Designing a nanobody against a bacterial ankyrin repeat protein

An arginine stands in one of the loops of this bacterial ankyrin repeat protein, at a site that mixes charged side chains with leucines and aromatic rings. The structures and outcomes that follow all come from computation, and none has been checked by experiment.

Target: MAQENPYLLHILIRNLNQDNLEGSLEKIRKLLEKSPNCVNRQDETGNTPLHYLAGLQPHKPGPRITVFASPVKTRRGVHPDDLQNLASELITTHGADPNLKNKTGLLPVDLLSSDSVEFNKILSSPPNSPPRSPISASA

Starting nanobody: EVQLVESGGGLVQAGGSLGLSCSASGLDYGFILMGWYRQAPGKQREFVARIIIGGKTEYADTVKGRFTISRDNAKNTVYLQMNSLKPEDTAVYYCSSEDFDFRTYWGQGTLVTVSS

The two are predicted to dock like this:
């Protein structure tokens, strides 16, 4: 018999890469359907799943000749759009709270560089804030 | 291999100023934060200042208004400008950083001595 790892969601997100992305997303969604309270669980470092997702975002600039061979890649090779879409899904569909601090006192948004404008917007919107507009609330 | 190298320590008169720097290597994607701690003889290591990758800064109350932390992303370097130094600021100053796997690294320390 297998006991459910209480941090399985953290592990799935921490280990995301371009090769396992679609399979991992399916596992993440099934896990959250079965155990929705894991979305805000804090591990021994105080990290939520959103902290680990934000920690995947850093990327190196591509070569100056980007037309031929330089896709923007994060440090694990997942495209920033996929990380941002997962973060938005965790927050809007699964109730992830981007305002939980880890034991170092950092929010998930604190892990982002200033050039991550869209990711910053996603992680800076508290789940209980009044909607900024009716369109934003539909997301 | 991550290496943190502090520099700028030395002897300075009370009321004077001193700048410390910490250069990081081996961090391909940079750091979540870098900061400074200090340890005076016979005392516990205490927090001094930190700067987070997005630019937010935090200071211990004992140094607020006198010390300024800043960063140069192109050089992967963090600086601590220390003004209005007091003999109580005498300590070994340690650079620290946290990477995106949430691992903490420490430098070897640089001695700052503030004399009357």
């Amino acid at each position: 018999m297998a006991q459910e790892n209480p941090y399985l969601l953290h592990i799935l997100i921490r280990n995301l890469n371009q090769d396992n992305l679609e399979g991992s997303l399916e596992k993440i969604r099934k896990l959250l359907e079965k155990s929705p309270n894991c979305v805000n669980r804090q591990d021994e470092t105080g990290n939520t799943p959103l902290h680990y997702l934000a920690g995947l975002q850093p990327h190196k600039p591509g070569p100056r000749i980007t037309v031929f061979a330089s896709p923007v890649k994060t440090r694990r090779g997942v495209h920033p759009d996929d990380l941002q879409n997962l973060a938005s899904e965790l927050i809007t569909t699964h109730g992830a709270d981007p305002n939980l601090k880890n034991k170092t006192g950092l929010l998930p948004v604190d892990l982002l560089s200033s050039d991550s404008v869209e990711f910053n917007k996603i992680l800076s919107s508290p789940p209980n804030s009044p909607p900024r507009s009716p369109i934003s609330a539909s997301a | 291999e991550v290496q943190l190298v502090e520099s700028g320590g030395g002897l300075v008169q009370a009321g004077g100023s001193l700048g410390l720097s910490c250069s990081a290597s081996g961090l391909d994607y940079g750091f979540i934060l870098m900061g400074w701690y200090r340890q005076a003889p016979g005392k516990q290591r205490e927090f001094v200042a930190r700067i987070i990758i997005g630019g937010k800064t935090e200071y211990a109350d004992t140094v607020k208004g006198r010390f300024t932390i800043s960063r140069d992303n192109a050089k992967n370097t963090v600086y601590l400008q220390m003004n209005s130094l007091k003999p109580e600021d005498t300590a070994v100053y340690y650079c620290s950083s946290e990477d995106f796997d949430f691992r903490t690294y420490w430098g070897q320390g640089t001695l700052v001595t503030v004399s009357s």

Numbering runs sequentially along each chain, without an antibody scheme. Edited positions are always the binder's. Each variant is built on and compared with the current lead, initially the starting nanobody.

1. Problem: Y to D at position 29 (CDR1) and G to L at 54 (CDR2): good idea or bad idea for binding? Solution: Bad idea; predicted binding drops sharply. Y29 lies against target P58, H59, K60 and R75, a surface that a short acid probably cannot cover. The variant has no reliable placement, so its contacts are unknown.

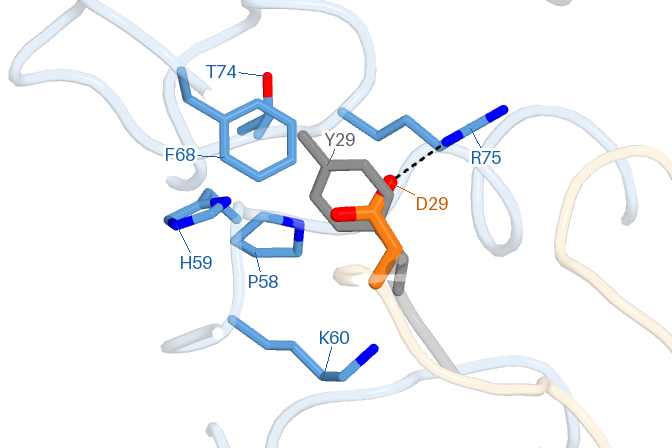
Y to D at position 29 near target P58, H59, K60 and R75, with the old side chain gray, the new orange and target residues blue. Throughout, dashed lines are the polar contacts of just the one model drawn; the description keeps to bonds found in a majority of the models.

2. Problem: Would R to W at position 50, I to R at 52 and F to T at 102 (CDR3) disrupt binding? Solution: Yes, severely, in the model. R50 hydrogen-bonds to target T104's backbone, I52 meets target L106 and D110, and F102 nestles among target N47, H51, Y52 and L111. No dependable arrangement emerges, and any edit could be responsible.

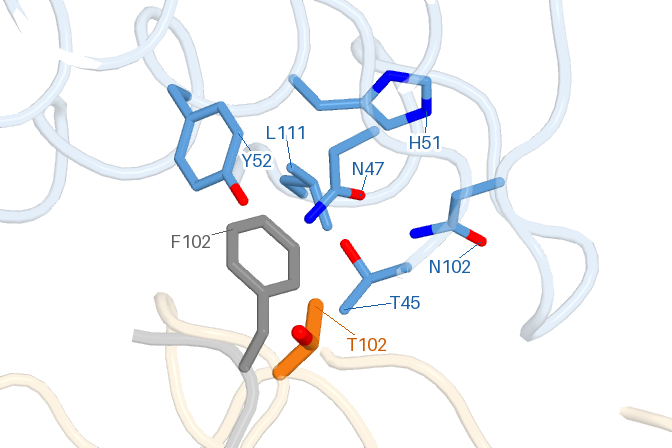
F to T at position 102, overlaid on the earlier pose, near target H51, Y52 and L111.

3. Problem: Is it true that Y to F at position 29, G to V at 54 and D to V at 101 would leave binding unaffected? Solution: No, predicted binding falls steeply, with no clear pose. D101 forms salt bridges with target R75 and R76, which uncharged valine cannot do.

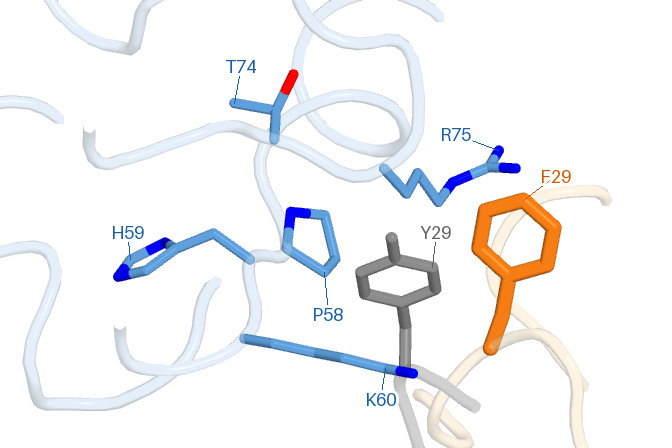
Y to F at position 29, overlaid on the earlier pose, near target P58, H59 and R75.

4. Problem: Are Y to F at position 29 and I to L at 32 harmful or helpful to the complex? Solution: Very harmful, by prediction. F29, lacking the hydroxyl, loses target H59, while L32 keeps target L111. So small a contact change hardly explains the drop.

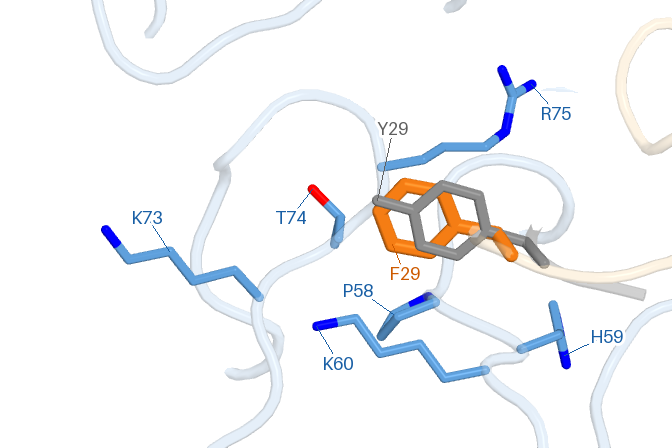
Y to F at position 29 near target P58, H59, K60 and R75.

5. Problem: Y to F at position 29 and I to S at 52: good idea or bad? Solution: Bad; modelled binding plunges, and the placement is uncertain. Small, polar serine may poorly replace isoleucine against target L106 and D110, though F29 is also suspect.

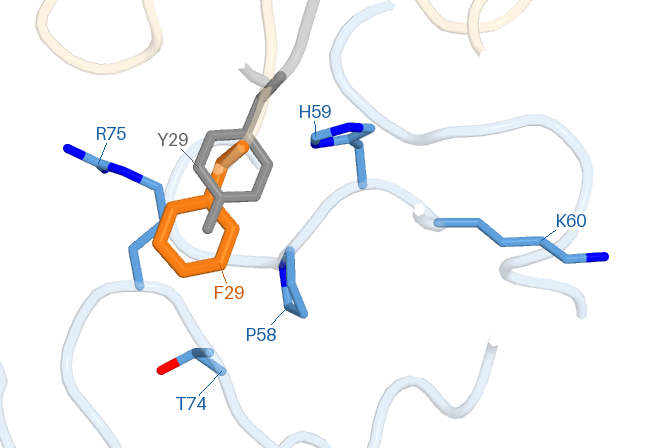
Y to F at position 29 near target P58, H59 and R75.

6. Problem: Would I to V at position 53 and E to M at 98 disrupt binding? Solution: No, they enhance predicted binding. V53 keeps target L111 but loses S113. M98 rests on target T104, which glutamate only grazed, perhaps because an uncharged chain is easier to bury. This variant becomes the current lead.

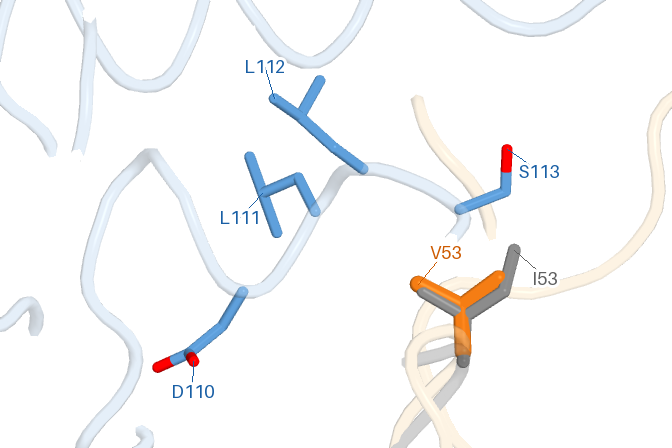
I to V at position 53 near target L111 and S113.

7. Problem: Would M to Q at position 98 and D to W at 101 leave binding unaffected? Solution: No, computed binding collapses, without a trustworthy pose. Glutamine makes the side chain facing target T104 more polar, and tryptophan removes the charge paired with target R75 and R76.

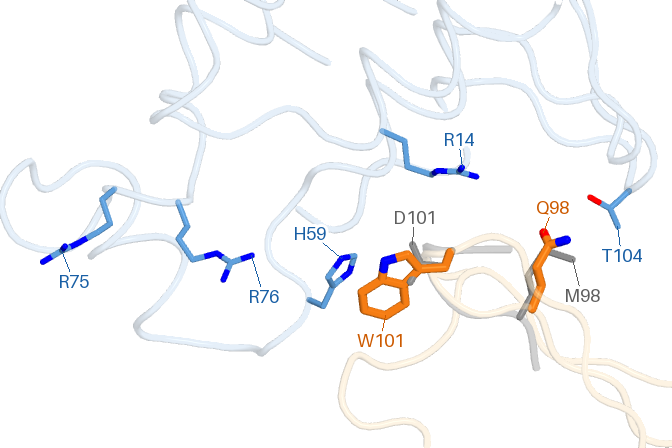
D to W at position 101 and M to Q at 98, with target R75, R76 and T104.

8. Problem: Are Y to S at position 29 and D to N at 101 harmful or helpful? Solution: The model finds them very harmful. S29 makes no lasting contact, and N101 trades its salt bridges for a touch on target K73. Binder F100 also loses target P58 and R75, suggesting these neighbouring contacts support one another.

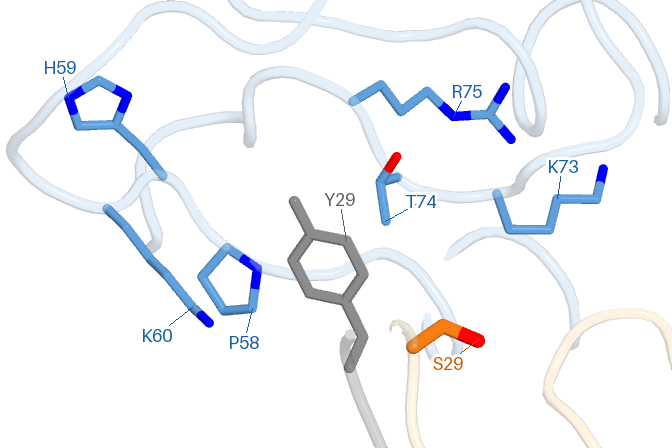
Y to S at position 29 near target P58, K60 and R75.

9. Problem: I to V at position 52 and F to L at 102: good idea or bad? Solution: Bad; expected binding drops heavily, and the binder finds no convincing position. Both side chains shrink, and leucine may fit target H51 and Y52 less well than a flat ring.

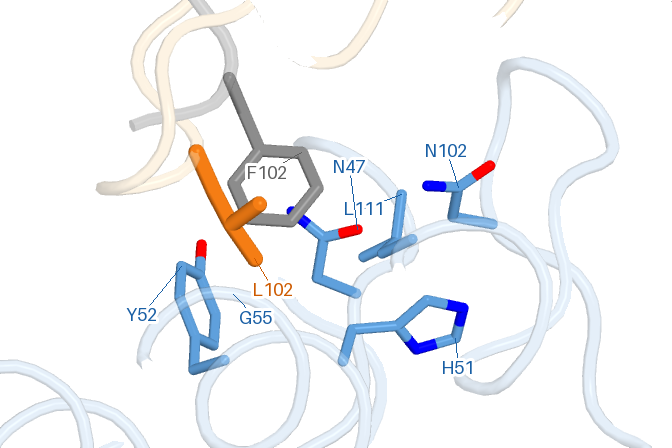
F to L at position 102 near target N47, H51, Y52 and L111.

10. Problem: Would Y to D at position 29 and F to L at 102 disrupt binding? Solution: Yes, greatly, by prediction. D29 gains a salt bridge with target R75 but loses P58, H59 and K60, and L102 loses target N47. The binder shifts: V53 and M98 lose their contacts, and F100 exchanges target P58 for Q57. The new charge pair apparently cannot compensate.

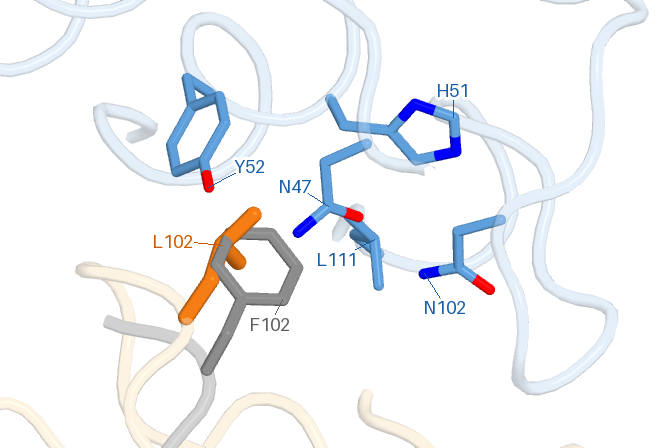
F to L at position 102 near target N47, H51 and Y52.

11. Problem: Would I to A at position 32, I to V at 52 and V to I at 53 leave binding unaffected? Solution: No, predicted binding rises. The restored I53 spans target L111, L112 and S113. A32 only brushes the target, V52 keeps target D110 but loses L106, and M98 leaves target T104. Smaller neighbours may let I53 settle, though no edit is isolated. This variant becomes the current lead.

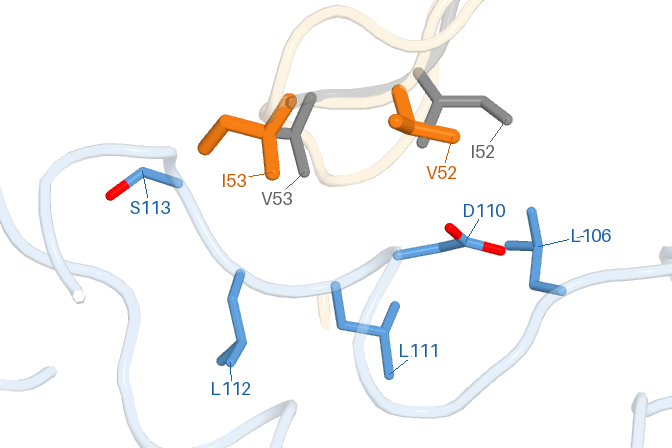
V to I at position 53 and I to V at 52, with target D110, L111, L112 and S113.

12. Problem: Are Y to R at position 29, I to L at 53 and F to S at 100 harmful or helpful? Solution: Very harmful in the model, which cannot place the binder reliably. Arginine may be repelled by target K60 and R75, while serine removes the ring lying on target G55, P58 and R75.

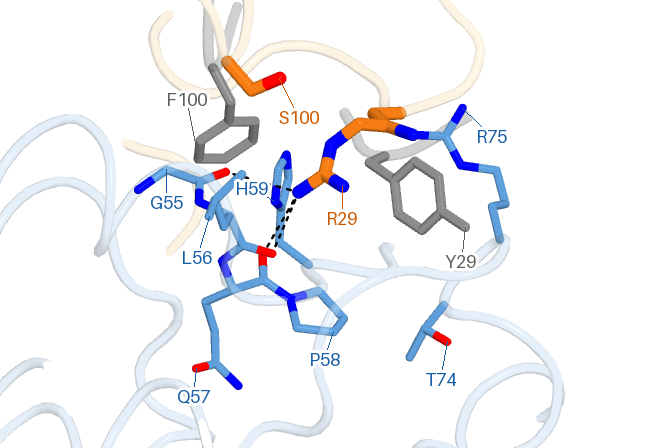
Y to R at position 29 and F to S at 100, with target G55, P58 and R75.

13. Problem: Y to G at position 29 and G to S at 54: good idea or bad? Solution: Bad; computed binding falls sharply. G29, with no side chain, merely skims target K60, and S54 adds no firm contact. V52 loses target D110, and F100 its backbone hydrogen bond to target R75.

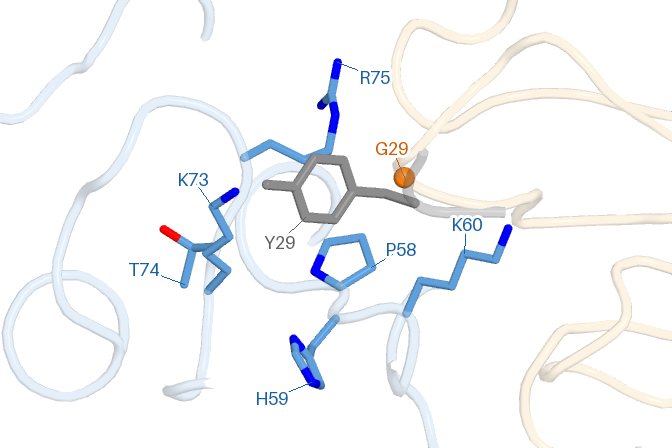
Y to G at position 29 near target P58, H59, K60 and R75.

14. Problem: Would F to Y at position 100 and F to L at 102 disrupt binding? Solution: Yes, the predicted loss is large. Y100 loses target P58 and I53 loses target L112, although binder L33 gains target L106. L102 keeps all of phenylalanine's partners, so the contacts explain this only partly.

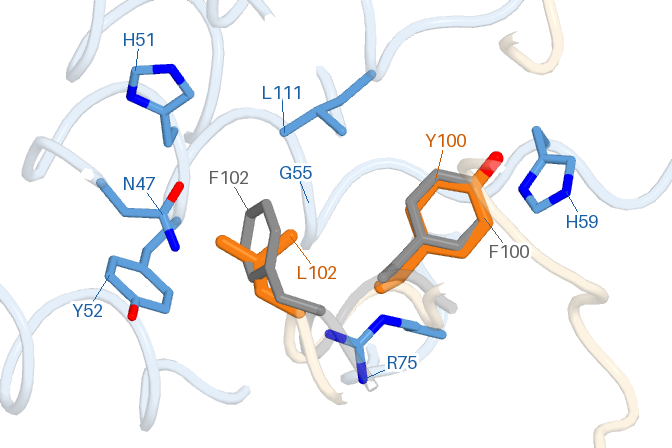
F to Y at position 100 and F to L at 102, with target H51, Y52, G55 and R75.

15. Problem: Would Y to G at position 29, V to F at 52 and F to Y at 102 leave binding unaffected? Solution: No, modelled binding plummets and the pose is unresolved. The ring at 29 is gone, and added bulk may crowd target D110 or the pocket by target H51.

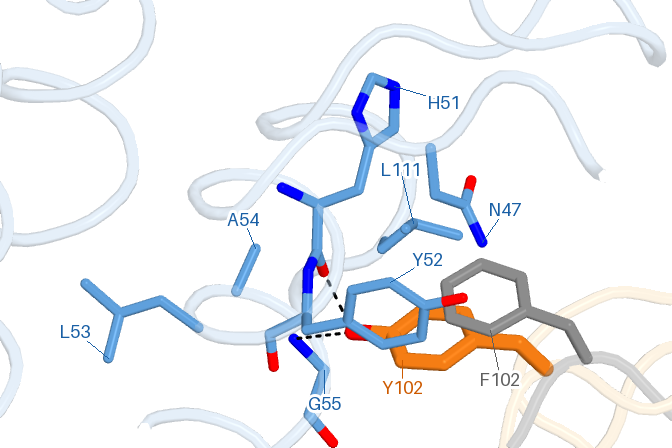
F to Y at position 102 near target N47, H51, Y52 and L111.

16. Problem: Are D to G at position 28 and F to W at 102 harmful or helpful? Solution: Harmful, by prediction. G28 gives up a salt bridge with target K60. W102 keeps the same partners, but F100 loses target G55, possibly nudged by the larger ring.

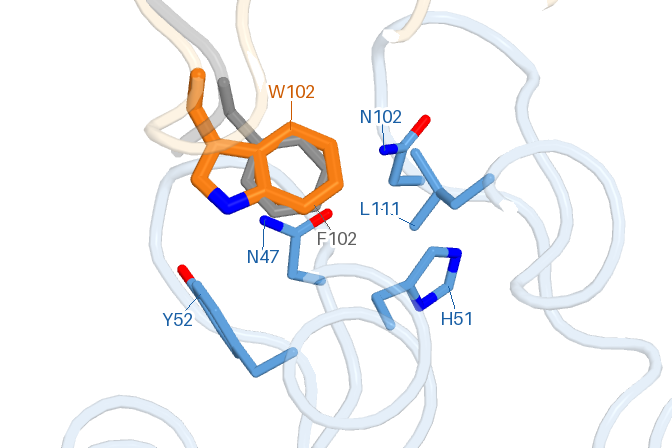
F to W at position 102 near target N47, H51, Y52 and L111.

17. Problem: D to N at positions 28 and 101: good idea or bad? Solution: Bad; predicted binding drops steeply. The salt bridges to target K60 and R75 vanish, Y29 loses target P58, and F100 no longer presses on R75. Asparagine resembles aspartate in size, so charge is probably what matters.

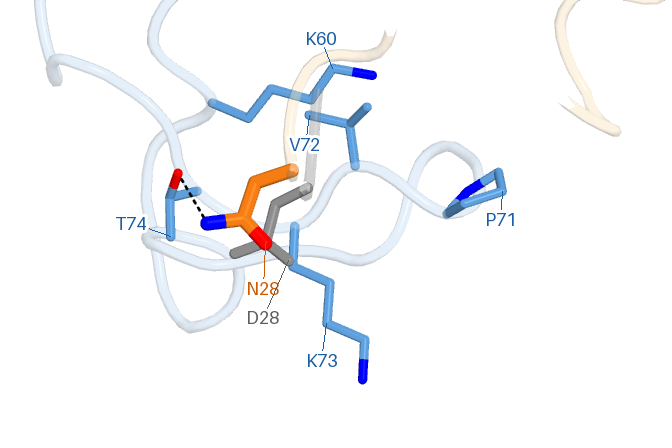
D to N at position 28 near target K60 and K73.

18. Problem: Would D to E at position 28 and F to W at 100 disrupt binding? Solution: Yes, computed binding declines. E28 preserves the salt bridge to target K60, while W100 exchanges target G55 for L111. The bulkier ring may fit less well, though the longer acid could also contribute.

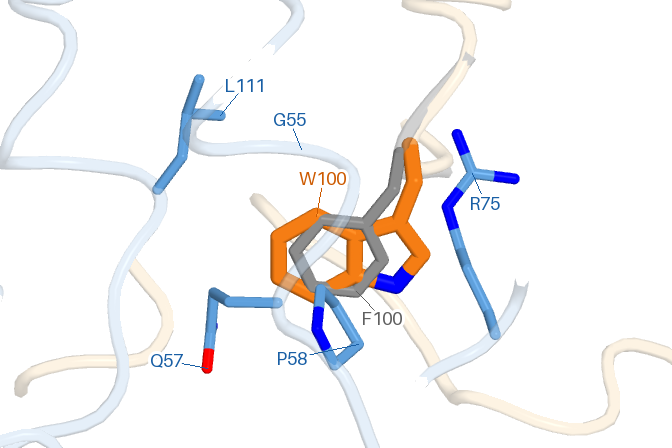
F to W at position 100 near target G55, P58, R75 and L111.

The best design is variant 11, with a confidently modelled interface and far better predicted binding than the start. It carries I to A at position 32, I to V at 52 and E to M at 98.

Final nanobody: EVQLVESGGGLVQAGGSLGLSCSASGLDYGFALMGWYRQAPGKQREFVARIVIGGKTEYADTVKGRFTISRDNAKNTVYLQMNSLKPEDTAVYYCSSMDFDFRTYWGQGTLVTVSS

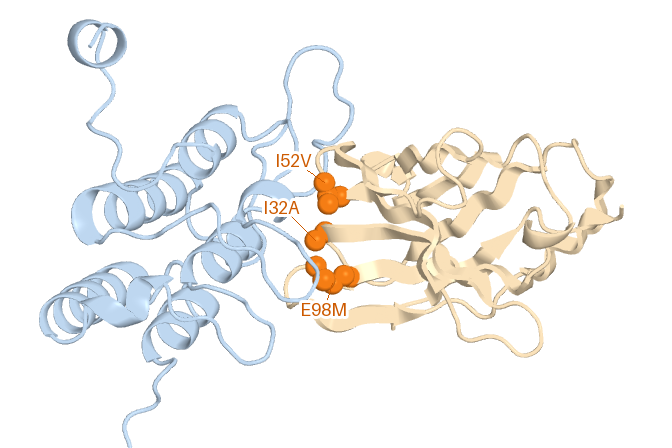
The final complex, with the target pale blue, the binder pale orange and side chains differing from the start as orange spheres.

Since edits always came in groups, single-position preferences are inferences. The predictions favor aspartates at binder positions 28 and 101, opposite target K60 and R75. They favor Y29 across the target's P58 to K60 loop, F100 against target G55, P58 and R75, and F102 among target N47, H51, Y52 and L111. In CDR2, they favor I53 along target L111 to S113, R50 bonded to target T104's backbone, and V52 and K56 at target D110, the lysine forming a salt bridge. Small A32 and nonpolar M98, now against target L106, complete the surface. They disfavor neutralizing the acids, replacing any of the three rings even conservatively, and adding a side chain at binder G54.